Mutating a nanobody against an Hpt domain protein

Target, an Hpt domain protein from Rhodobacterales: MIDWARVRELQDEIGADDFGEIVEVFMEEVEAAIGALPDADKGSELEELMHLIKGCAWNLGFRELGKLCAAGEAAAEAGNGGSVDIDAVMQAFEAAQKVFTEGLQEQRVA

Starting nanobody: QVQLQESGGGLVQPGGSLRLSCAASGDISRYPNLGWYRQSPGKQRELVATILAGILTVHVYSVKGRFTISRENAKNAWYLQMNSLKPEDTGVYYCHAFLDEETTSWGQGTQVTVSS

Here is the predicted structure of the unmutated complex.
Amino acid sequence: MIDWARVRELQDEIGADDFGEIVEVFMEEVEAAIGALPDADKGSELEELMHLIKGCAWNLGFRELGKLCAAGEAAAEAGNGGSVDIDAVMQAFEAAQKVFTEGLQEQRVA
Amino acid sequence: QVQLQESGGGLVQPGGSLRLSCAASGDISRYPNLGWYRQSPGKQRELVATILAGILTVHVYSVKGRFTISRENAKNAWYLQMNSLKPEDTGVYYCHAFLDEETTSWGQGTQVTVSS
Repeated sequence: MIDWARVRELQDEIGADDFGEIVEVFMEEVEAAIGALPDADKGSELEELMHLIKGCAWNLGFRELGKLCAAGEAAAEAGNGGSVDIDAVMQAFEAAQKVFTEGLQEQRVA
Repeated sequence: QVQLQESGGGLVQPGGSLRLSCAASGDISRYPNLGWYRQSPGKQRELVATILAGILTVHVYSVKGRFTISRENAKNAWYLQMNSLKPEDTGVYYCHAFLDEETTSWGQGTQVTVSS
């Protein structure tokens, strides 16, 4: 579900202090983009939102969310934005966020 | 996947400046991460600066305040402005573009030498 090797790689590259701030920024951006999905047009607005969520997801190791948003971006670009399952995107984010938050807390205790 | 070519490297005195450019063969707006890495003699390649998810710029501690990454999507290019250069900055600088888990691109590298 979470690519912890990717998470650790990013943390090692940028440093633990900066990593925490980056995670906060990405979570805020994804939450805002998720909240905008119901009202987005199924063309360029959807494409841009999928692109943003995809980028944040890849950096946080949210593999399932990243794949869903990559497919959603491509579908919107191709004129098939109506086929994108927004509920699946929202559910994938919520599941990944829970696993990610719990995993970080366990690392802090260790 | 895009092809990348660095330019702007060279020999410079301590305290000097260089501007590195990375030219891409295609549309860089689709790449979540664009970055610069460097490899000093005898060391592993390390991150220098990156733009993450198109929205967040990160510079590693050793270059904060001296180096600035920037991008120009219309030109399919991004840059590393390097000021107040130190001998420790000597190395081969590589640009890097990350699209997904299986698709990344690296440039061939440009030499930066900071020496008296």

The site is mostly helical. It includes the target's hydrophobic Leu10, Ile14, Ile22, Val25 and Phe26, acidic residues such as Glu13, Asp18 and Glu21, and a stretch carrying Lys54, Gly55, Cys56, Trp58 and Asn59. Numbering runs sequentially along each chain, with no antibody scheme, and every mutation is in the binder. All structures and binding outcomes here are computed predictions, not measurements.

1. Binder Ala53 sits against target Phe26, Gly55 and Cys56, and binder Asp100 against target Trp58. Does mutating alanine 53 to threonine in CDR2, with aspartate 100 to phenylalanine in CDR3, help or hurt? Result: It hurts predicted binding badly. Phe100 keeps the Trp58 contact, but Thr53 and the binder's nearby Ile55 both lose Phe26. A branched side chain may crowd position 53, though either mutation could be responsible.

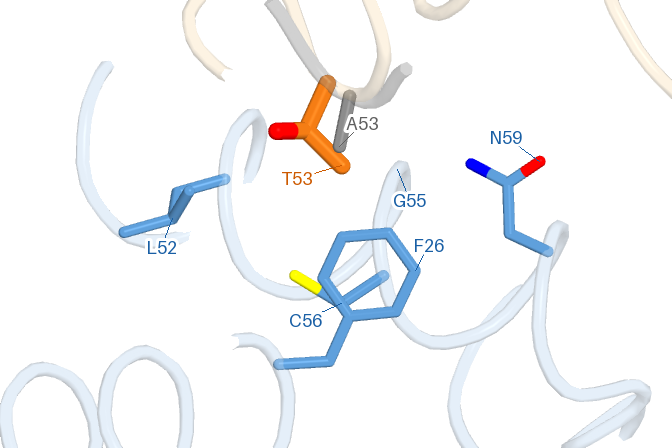
Alanine 53 to threonine near target Phe26, Gly55 and Cys56, with the old side chain gray, the new one orange and target residues blue. Throughout, dashed lines are the polar contacts of just the one model drawn; the discussion ignores those that don't recur across predictions.

2. In CDR3, Leu99 only grazes target Trp58. How is binding affected by leucine 99 to valine? Result: It isn't, really, in the prediction, and the starting design stays. Valine makes no lasting contact, suggesting that this side chain contributes little.

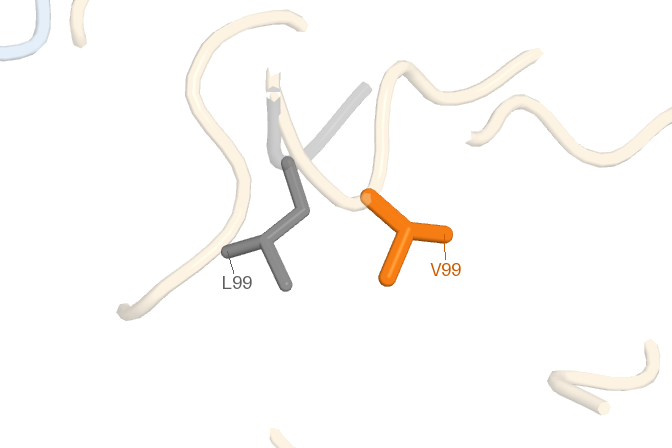
Leucine 99 to valine, with no target residue near enough to draw.

3. Pro32 in CDR1 rests on target Gly55. Were the binder to carry proline 32 to leucine, how would it fare? Result: It is predicted to bind better and becomes the running best. Leu32 lies against target Trp58, while binder Arg30 gains salt bridges to target Glu47 and Glu73. Leucine's longer hydrophobic reach probably suits the broad indole ring.

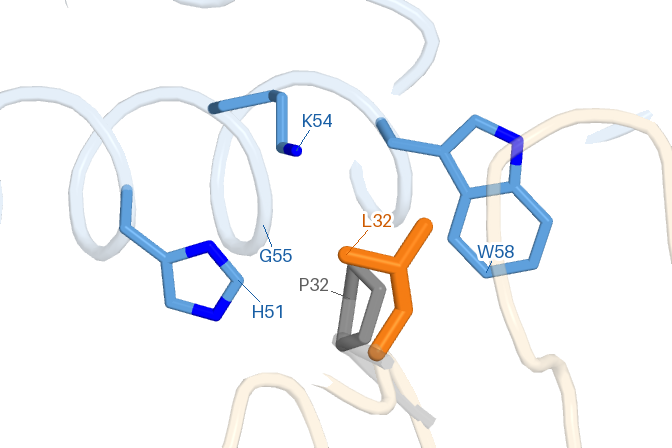
Proline 32 to leucine, beside target Gly55 and Trp58.

4. Val58 in CDR2 touches target Ile14 and Ile22. Does valine 58 to isoleucine help or hurt? Result: Neither, as modelled, so valine stays. Isoleucine meets the same two residues, and its extra carbon seems to add little.

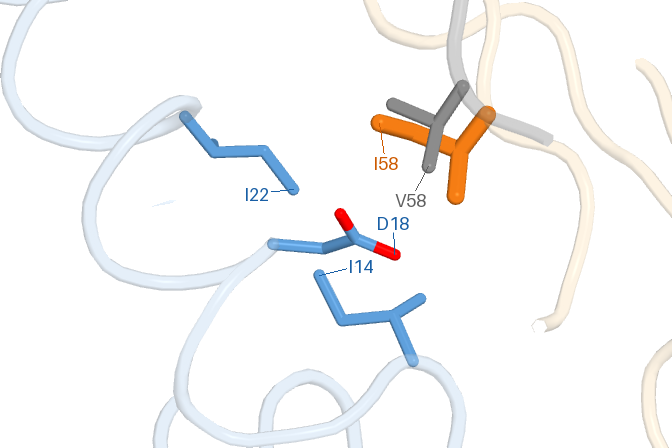
Valine 58 to isoleucine, with target Ile14, Asp18 and Ile22.

5. Binder Leu32 leans on target Trp58. How is binding affected by leucine 32 to phenylalanine? Result: Negatively, by prediction. The ring touches target Lys54 and Gly55 as well as Trp58, so the contacts alone do not explain the decline. A rigid ring may fit less comfortably than leucine.

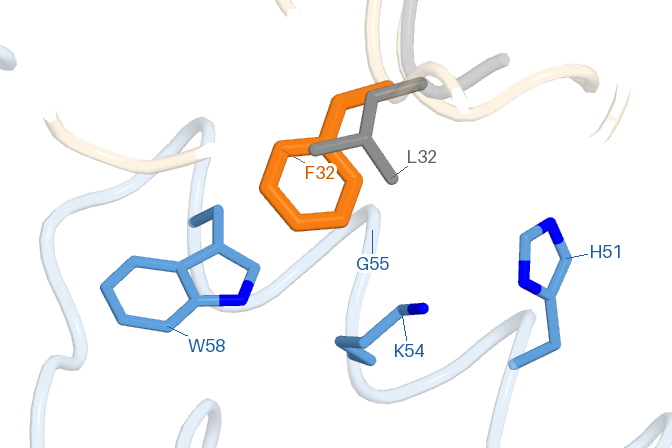
Leucine 32 to phenylalanine, near target Lys54, Gly55 and Trp58.

6. Leu56 in CDR2 contacts target Ile22, Val25 and Phe26, while Thr103 in CDR3 has no regular partner. With leucine 56 to tyrosine and threonine 103 to glycine, how would the binder fare? Result: It is expected to be on par with the running best, and neither mutation is kept. Tyr56 retains those contacts and hydrogen bonds to target Asp18 and Glu21, but binder Val58 loses Ile22. That loss, or glycine's flexibility, might offset the new bonds.

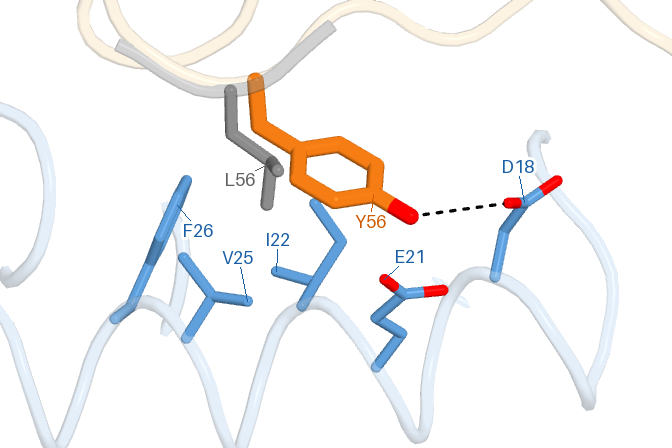
Leucine 56 to tyrosine, among target Asp18, Glu21, Ile22, Val25 and Phe26.

7. Tyr31 in CDR1 just brushes target His51, and binder Leu56 covers target Ile22, Val25 and Phe26. Does tyrosine 31 to arginine, with leucine 56 to isoleucine, help or hurt? Result: It hurts computed binding. Both new residues keep the old partners, so the contacts offer no explanation, and neither mutation can be singled out.

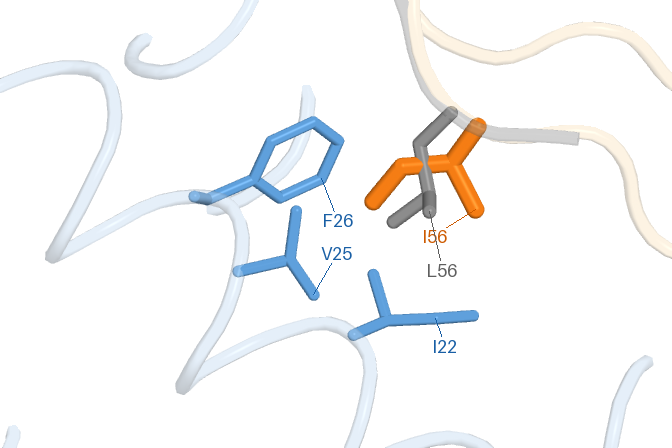
Leucine 56 to isoleucine, facing target Ile22, Val25 and Phe26.

8. Binder Ala53 nestles against target Phe26, Gly55 and Cys56. How is binding affected by alanine 53 to isoleucine? Result: Very negatively, in the prediction. Ile53 keeps all three partners, but binder Ile55 loses target Phe26 and Leu52. Together with the threonine mutant, this suggests a tight space where added bulk displaces the neighbouring part of CDR2.

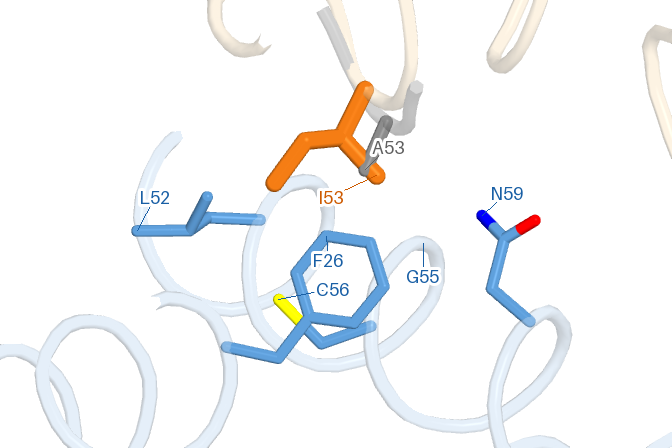
Alanine 53 to isoleucine, with target Phe26, Leu52, Gly55 and Cys56.

9. Leu32 in CDR1 and Glu101 in CDR3 both touch target Trp58. Were the binder to carry leucine 32 to aspartate and glutamate 101 to phenylalanine, how would it fare? Result: Worse than the running best, as modelled. This is despite a salt bridge from Asp32 to target Lys54 and contacts from Phe101 to target Trp58 and Arg63. Shielding aspartate's charge from water may cost more than the bridge repays, though the pairing leaves the cause open.

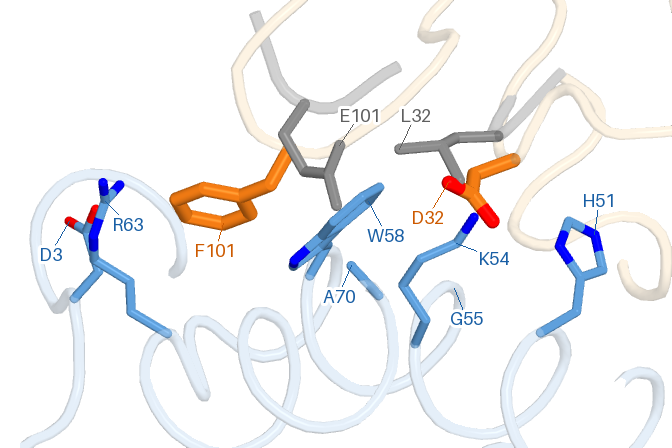
Leucine 32 to aspartate and glutamate 101 to phenylalanine, around target Lys54, Trp58 and Arg63.

10. Binder Tyr31 skims target His51, and binder Leu56 lies on target Ile22, Val25 and Phe26. Does tyrosine 31 to isoleucine, with leucine 56 to tyrosine, help or hurt? Result: It helps predicted binding, and both mutations join the running best. Ile31 remains peripheral. Tyr56 hydrogen bonds to target Asp18 and touches Glu21, Ile22 and Phe26, while binder Leu32 adds target Lys54 and Gly55. Tyrosine plausibly suits this border between hydrophobic and acidic surface, but it brought no gain in mutant 6, so the credit belongs to the pair.

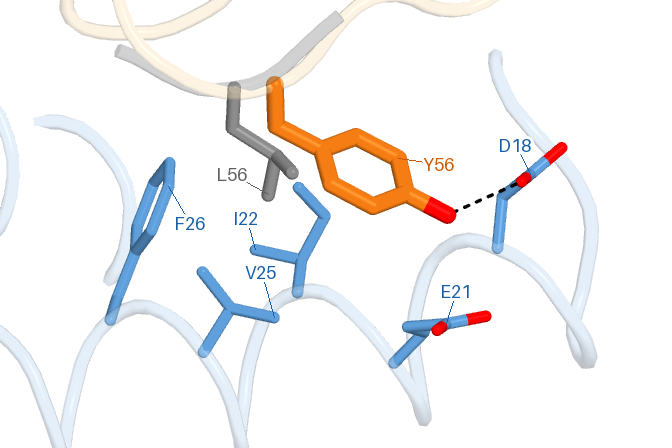
Leucine 56 to tyrosine, beside target Asp18, Glu21, Ile22 and Phe26.

11. In CDR3, Glu101 now scarcely reaches target Trp58, and Thr104 has no stable contact. How is binding affected by glutamate 101 to tyrosine and threonine 104 to tyrosine? Result: Positively, by prediction, and both are carried forward. Tyr101 settles against target Trp58 and Ala70, and binder Phe98 gains target Asn59, although binder Tyr56 loses target Phe26. Tyr104 finds no partner, so aromatic packing at 101 is a plausible cause, but it is not tested alone.

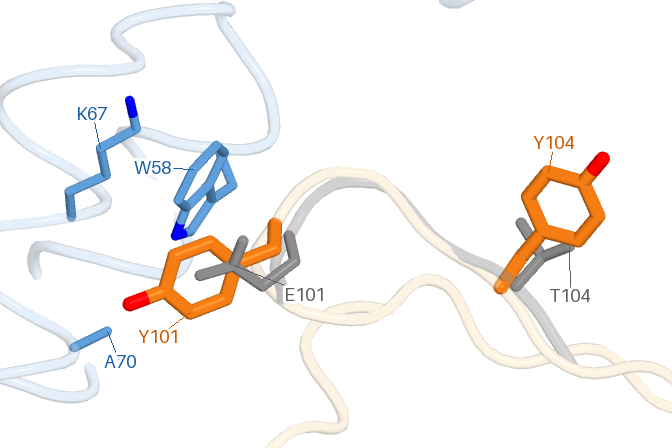
Glutamate 101 to tyrosine and threonine 104 to tyrosine, with target Trp58, Lys67 and Ala70.

12. Ser29 in CDR1 makes a backbone hydrogen bond to target Lys54, and Leu52 in CDR2 touches target Leu10. With serine 29 to alanine and leucine 52 to tyrosine, how would the binder fare? Result: Its computed binding is about level with the running best, which stands. The backbone bond survives, apparently without needing serine's hydroxyl. Tyr52 adds target Ile14 and Ile22 and a hydrogen bond to Glu13, so more contacts need not mean a better design.

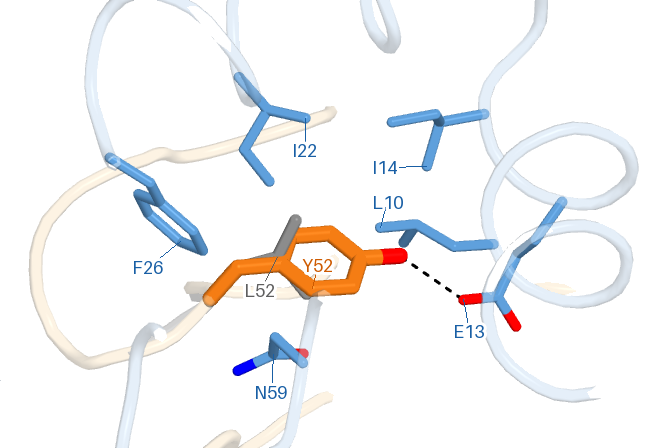
Leucine 52 to tyrosine, near target Leu10, Glu13, Ile14 and Ile22.

13. Phe98 in CDR3 presses against target Arg6, Trp58 and Asn59. Does phenylalanine 98 to leucine help or hurt? Result: It hurts greatly, as modelled. Leu98 holds none of these contacts, and binder Ser29 and Asp100 lose contacts with target Lys54. Hydrophobicity alone seems insufficient here without the ring's reach and flat face.

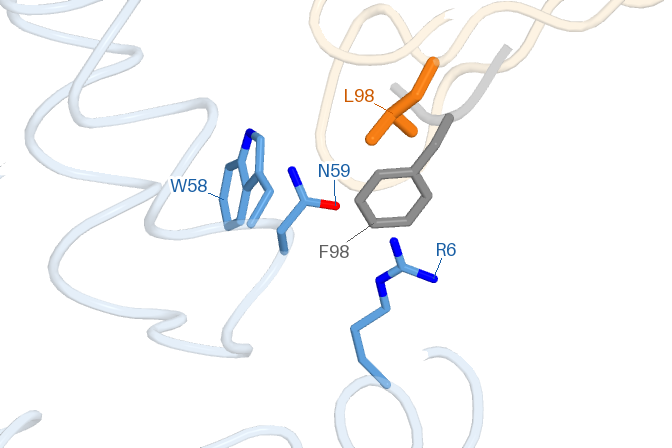
Phenylalanine 98 to leucine, with target Arg6, Trp58 and Asn59.

14. Asn33 in CDR1 hydrogen bonds to target Asn59. How is binding affected by asparagine 33 to glycine? Result: Negatively, in the prediction. Gly33 makes no lasting contact, although binder Leu32 picks up a backbone hydrogen bond to Asn59. That probably fails to replace the lost amide, and glycine may also loosen the loop.

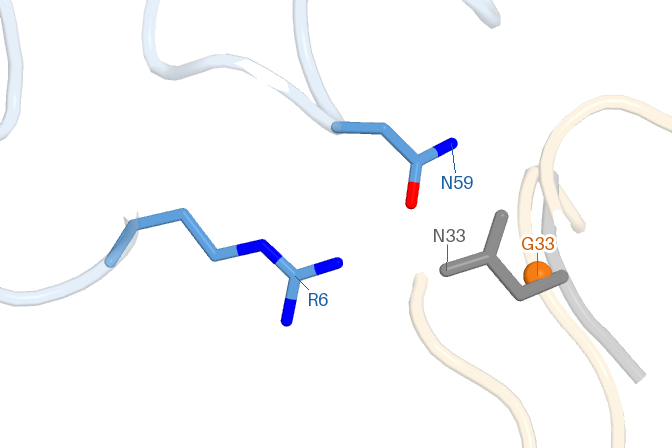
Asparagine 33 to glycine, near target Arg6 and Asn59.

15. Binder Tyr56 engages target Asp18, Glu21 and Ile22, and binder Tyr101 meets target Trp58 and Ala70. Were the binder to carry tyrosine 56 to leucine and tyrosine 101 to tryptophan, how would it fare? Result: Far worse than the running best, by prediction. Leu56 returns to target Ile22, Val25 and Phe26 without the Asp18 hydrogen bond. Trp101 keeps Trp58 but trades Ala70 for target Gly61, Phe62 and Arg63. The lost bond, the bulkier ring or both could be responsible.

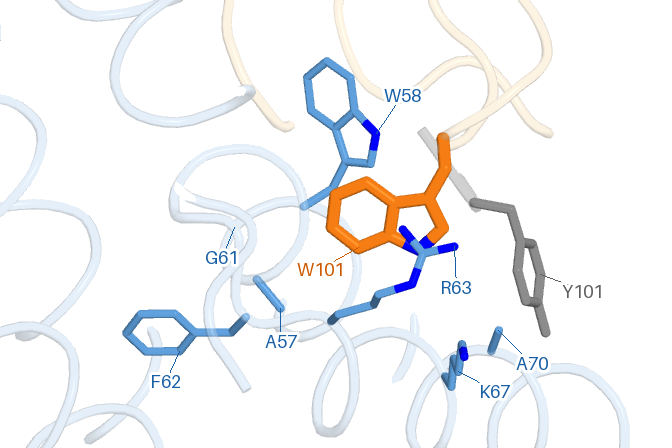
Tyrosine 101 to tryptophan, among target Trp58, Gly61, Phe62, Arg63 and Ala70.

16. Binder Leu52 contacts target Leu10, and binder Tyr101 contacts target Trp58 and Ala70. Does leucine 52 to phenylalanine, with tyrosine 101 to phenylalanine, help or hurt? Result: Neither, as computed, so the running best is unchanged. Phe52 adds target Ile14 and Ile22, much as tyrosine did. Phe101 keeps both partners, suggesting that the hydroxyl there is dispensable.

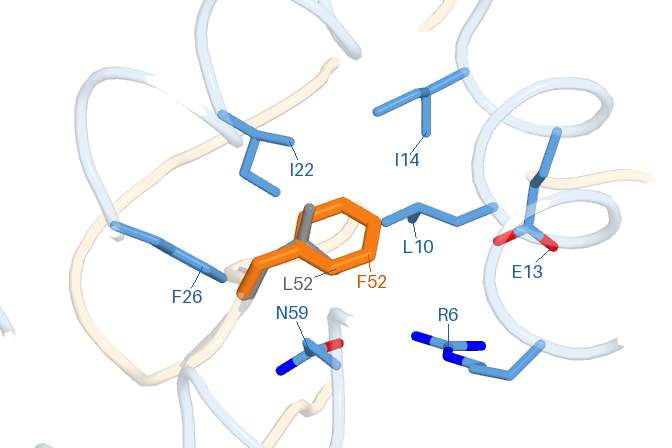
Leucine 52 to phenylalanine, beside target Leu10, Ile14 and Ile22.

17. Binder Val58 touches target Ile14 and Asp18. Glu102 in CDR3 forms a salt bridge with target Arg63 and lies against Trp58 and the like-charged Asp3. How is binding affected by valine 58 to proline and glutamate 102 to glutamine? Result: Predicted binding falls sharply. Pro58 keeps valine's partners, whereas Gln102 has no steady ones. Losing the salt bridge is a likely cause, but proline could also strain the backbone.

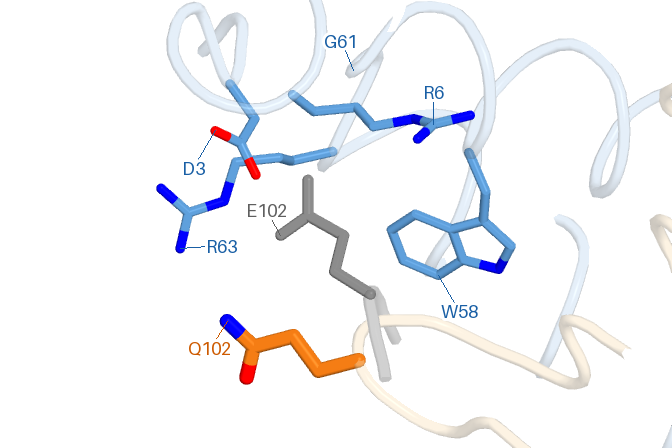
Glutamate 102 to glutamine, with target Asp3, Trp58 and Arg63.

18. Binder Leu32 spans target Lys54, Gly55 and Trp58. With leucine 32 to glutamate, how would the binder fare? Result: It is expected to bind far worse than the running best. Glu32 forms a salt bridge with Lys54 and keeps Trp58 but leaves Gly55, and binder Ser29 loses its backbone bond to Lys54. As with aspartate, charge seems a poor substitute for hydrophobic packing here.

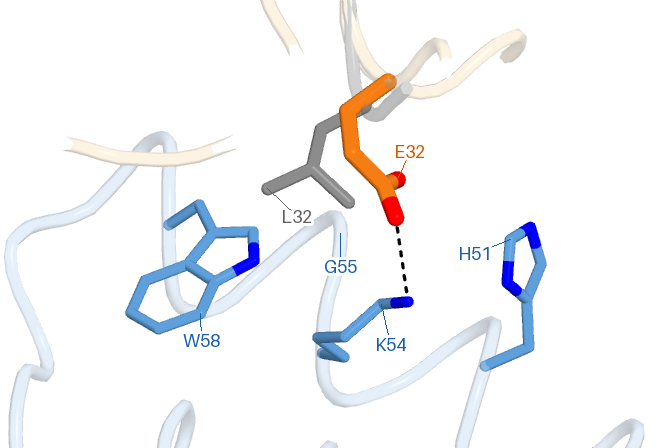
Leucine 32 to glutamate, near target Lys54, Gly55 and Trp58.

The overall best is mutant 11: QVQLQESGGGLVQPGGSLRLSCAASGDISRILNLGWYRQSPGKQRELVATILAGIYTVHVYSVKGRFTISRENAKNAWYLQMNSLKPEDTGVYYCHAFLDYETYSWGQGTQVTVSS

It carries proline 32 to leucine, tyrosine 31 to isoleucine, leucine 56 to tyrosine, glutamate 101 to tyrosine and threonine 104 to tyrosine. It is predicted to bind far better than the starting nanobody, with a confidently modelled interface.

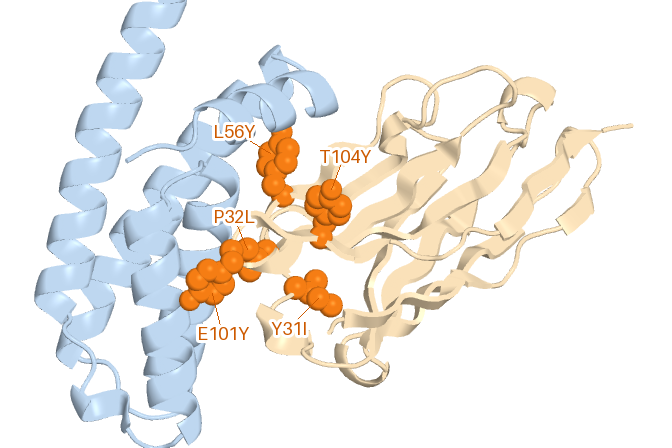
The whole final complex, with the target pale blue, the binder pale orange and side chains that differ from the start as orange spheres.

What does this target want from a binder? The predictions favor surrounding its Trp58 with leucine at binder position 32, phenylalanine at 98 and tyrosine or phenylalanine at 101. Polar contacts complete this patch: binder Asn33 hydrogen bonds to target Asn59, and binder Asp100 and Glu102 pair with target Lys54 and Arg63, respectively. In CDR2, the predictions favor a small alanine at 53, which appears to let binder Ile55 reach target Phe26. Tyrosine at 56, favored together with isoleucine at 31, links target Ile22 with the acidic Asp18.

The predictions argue against bulk at binder position 53, an acid or phenylalanine at 32, glycine at 33 and loss of the ring at 98. Proline at 58, tryptophan at 101 and a neutral residue at 102 are suspect, though each appears only in a double mutant. Larger rings at binder position 52 add contacts without a predicted gain.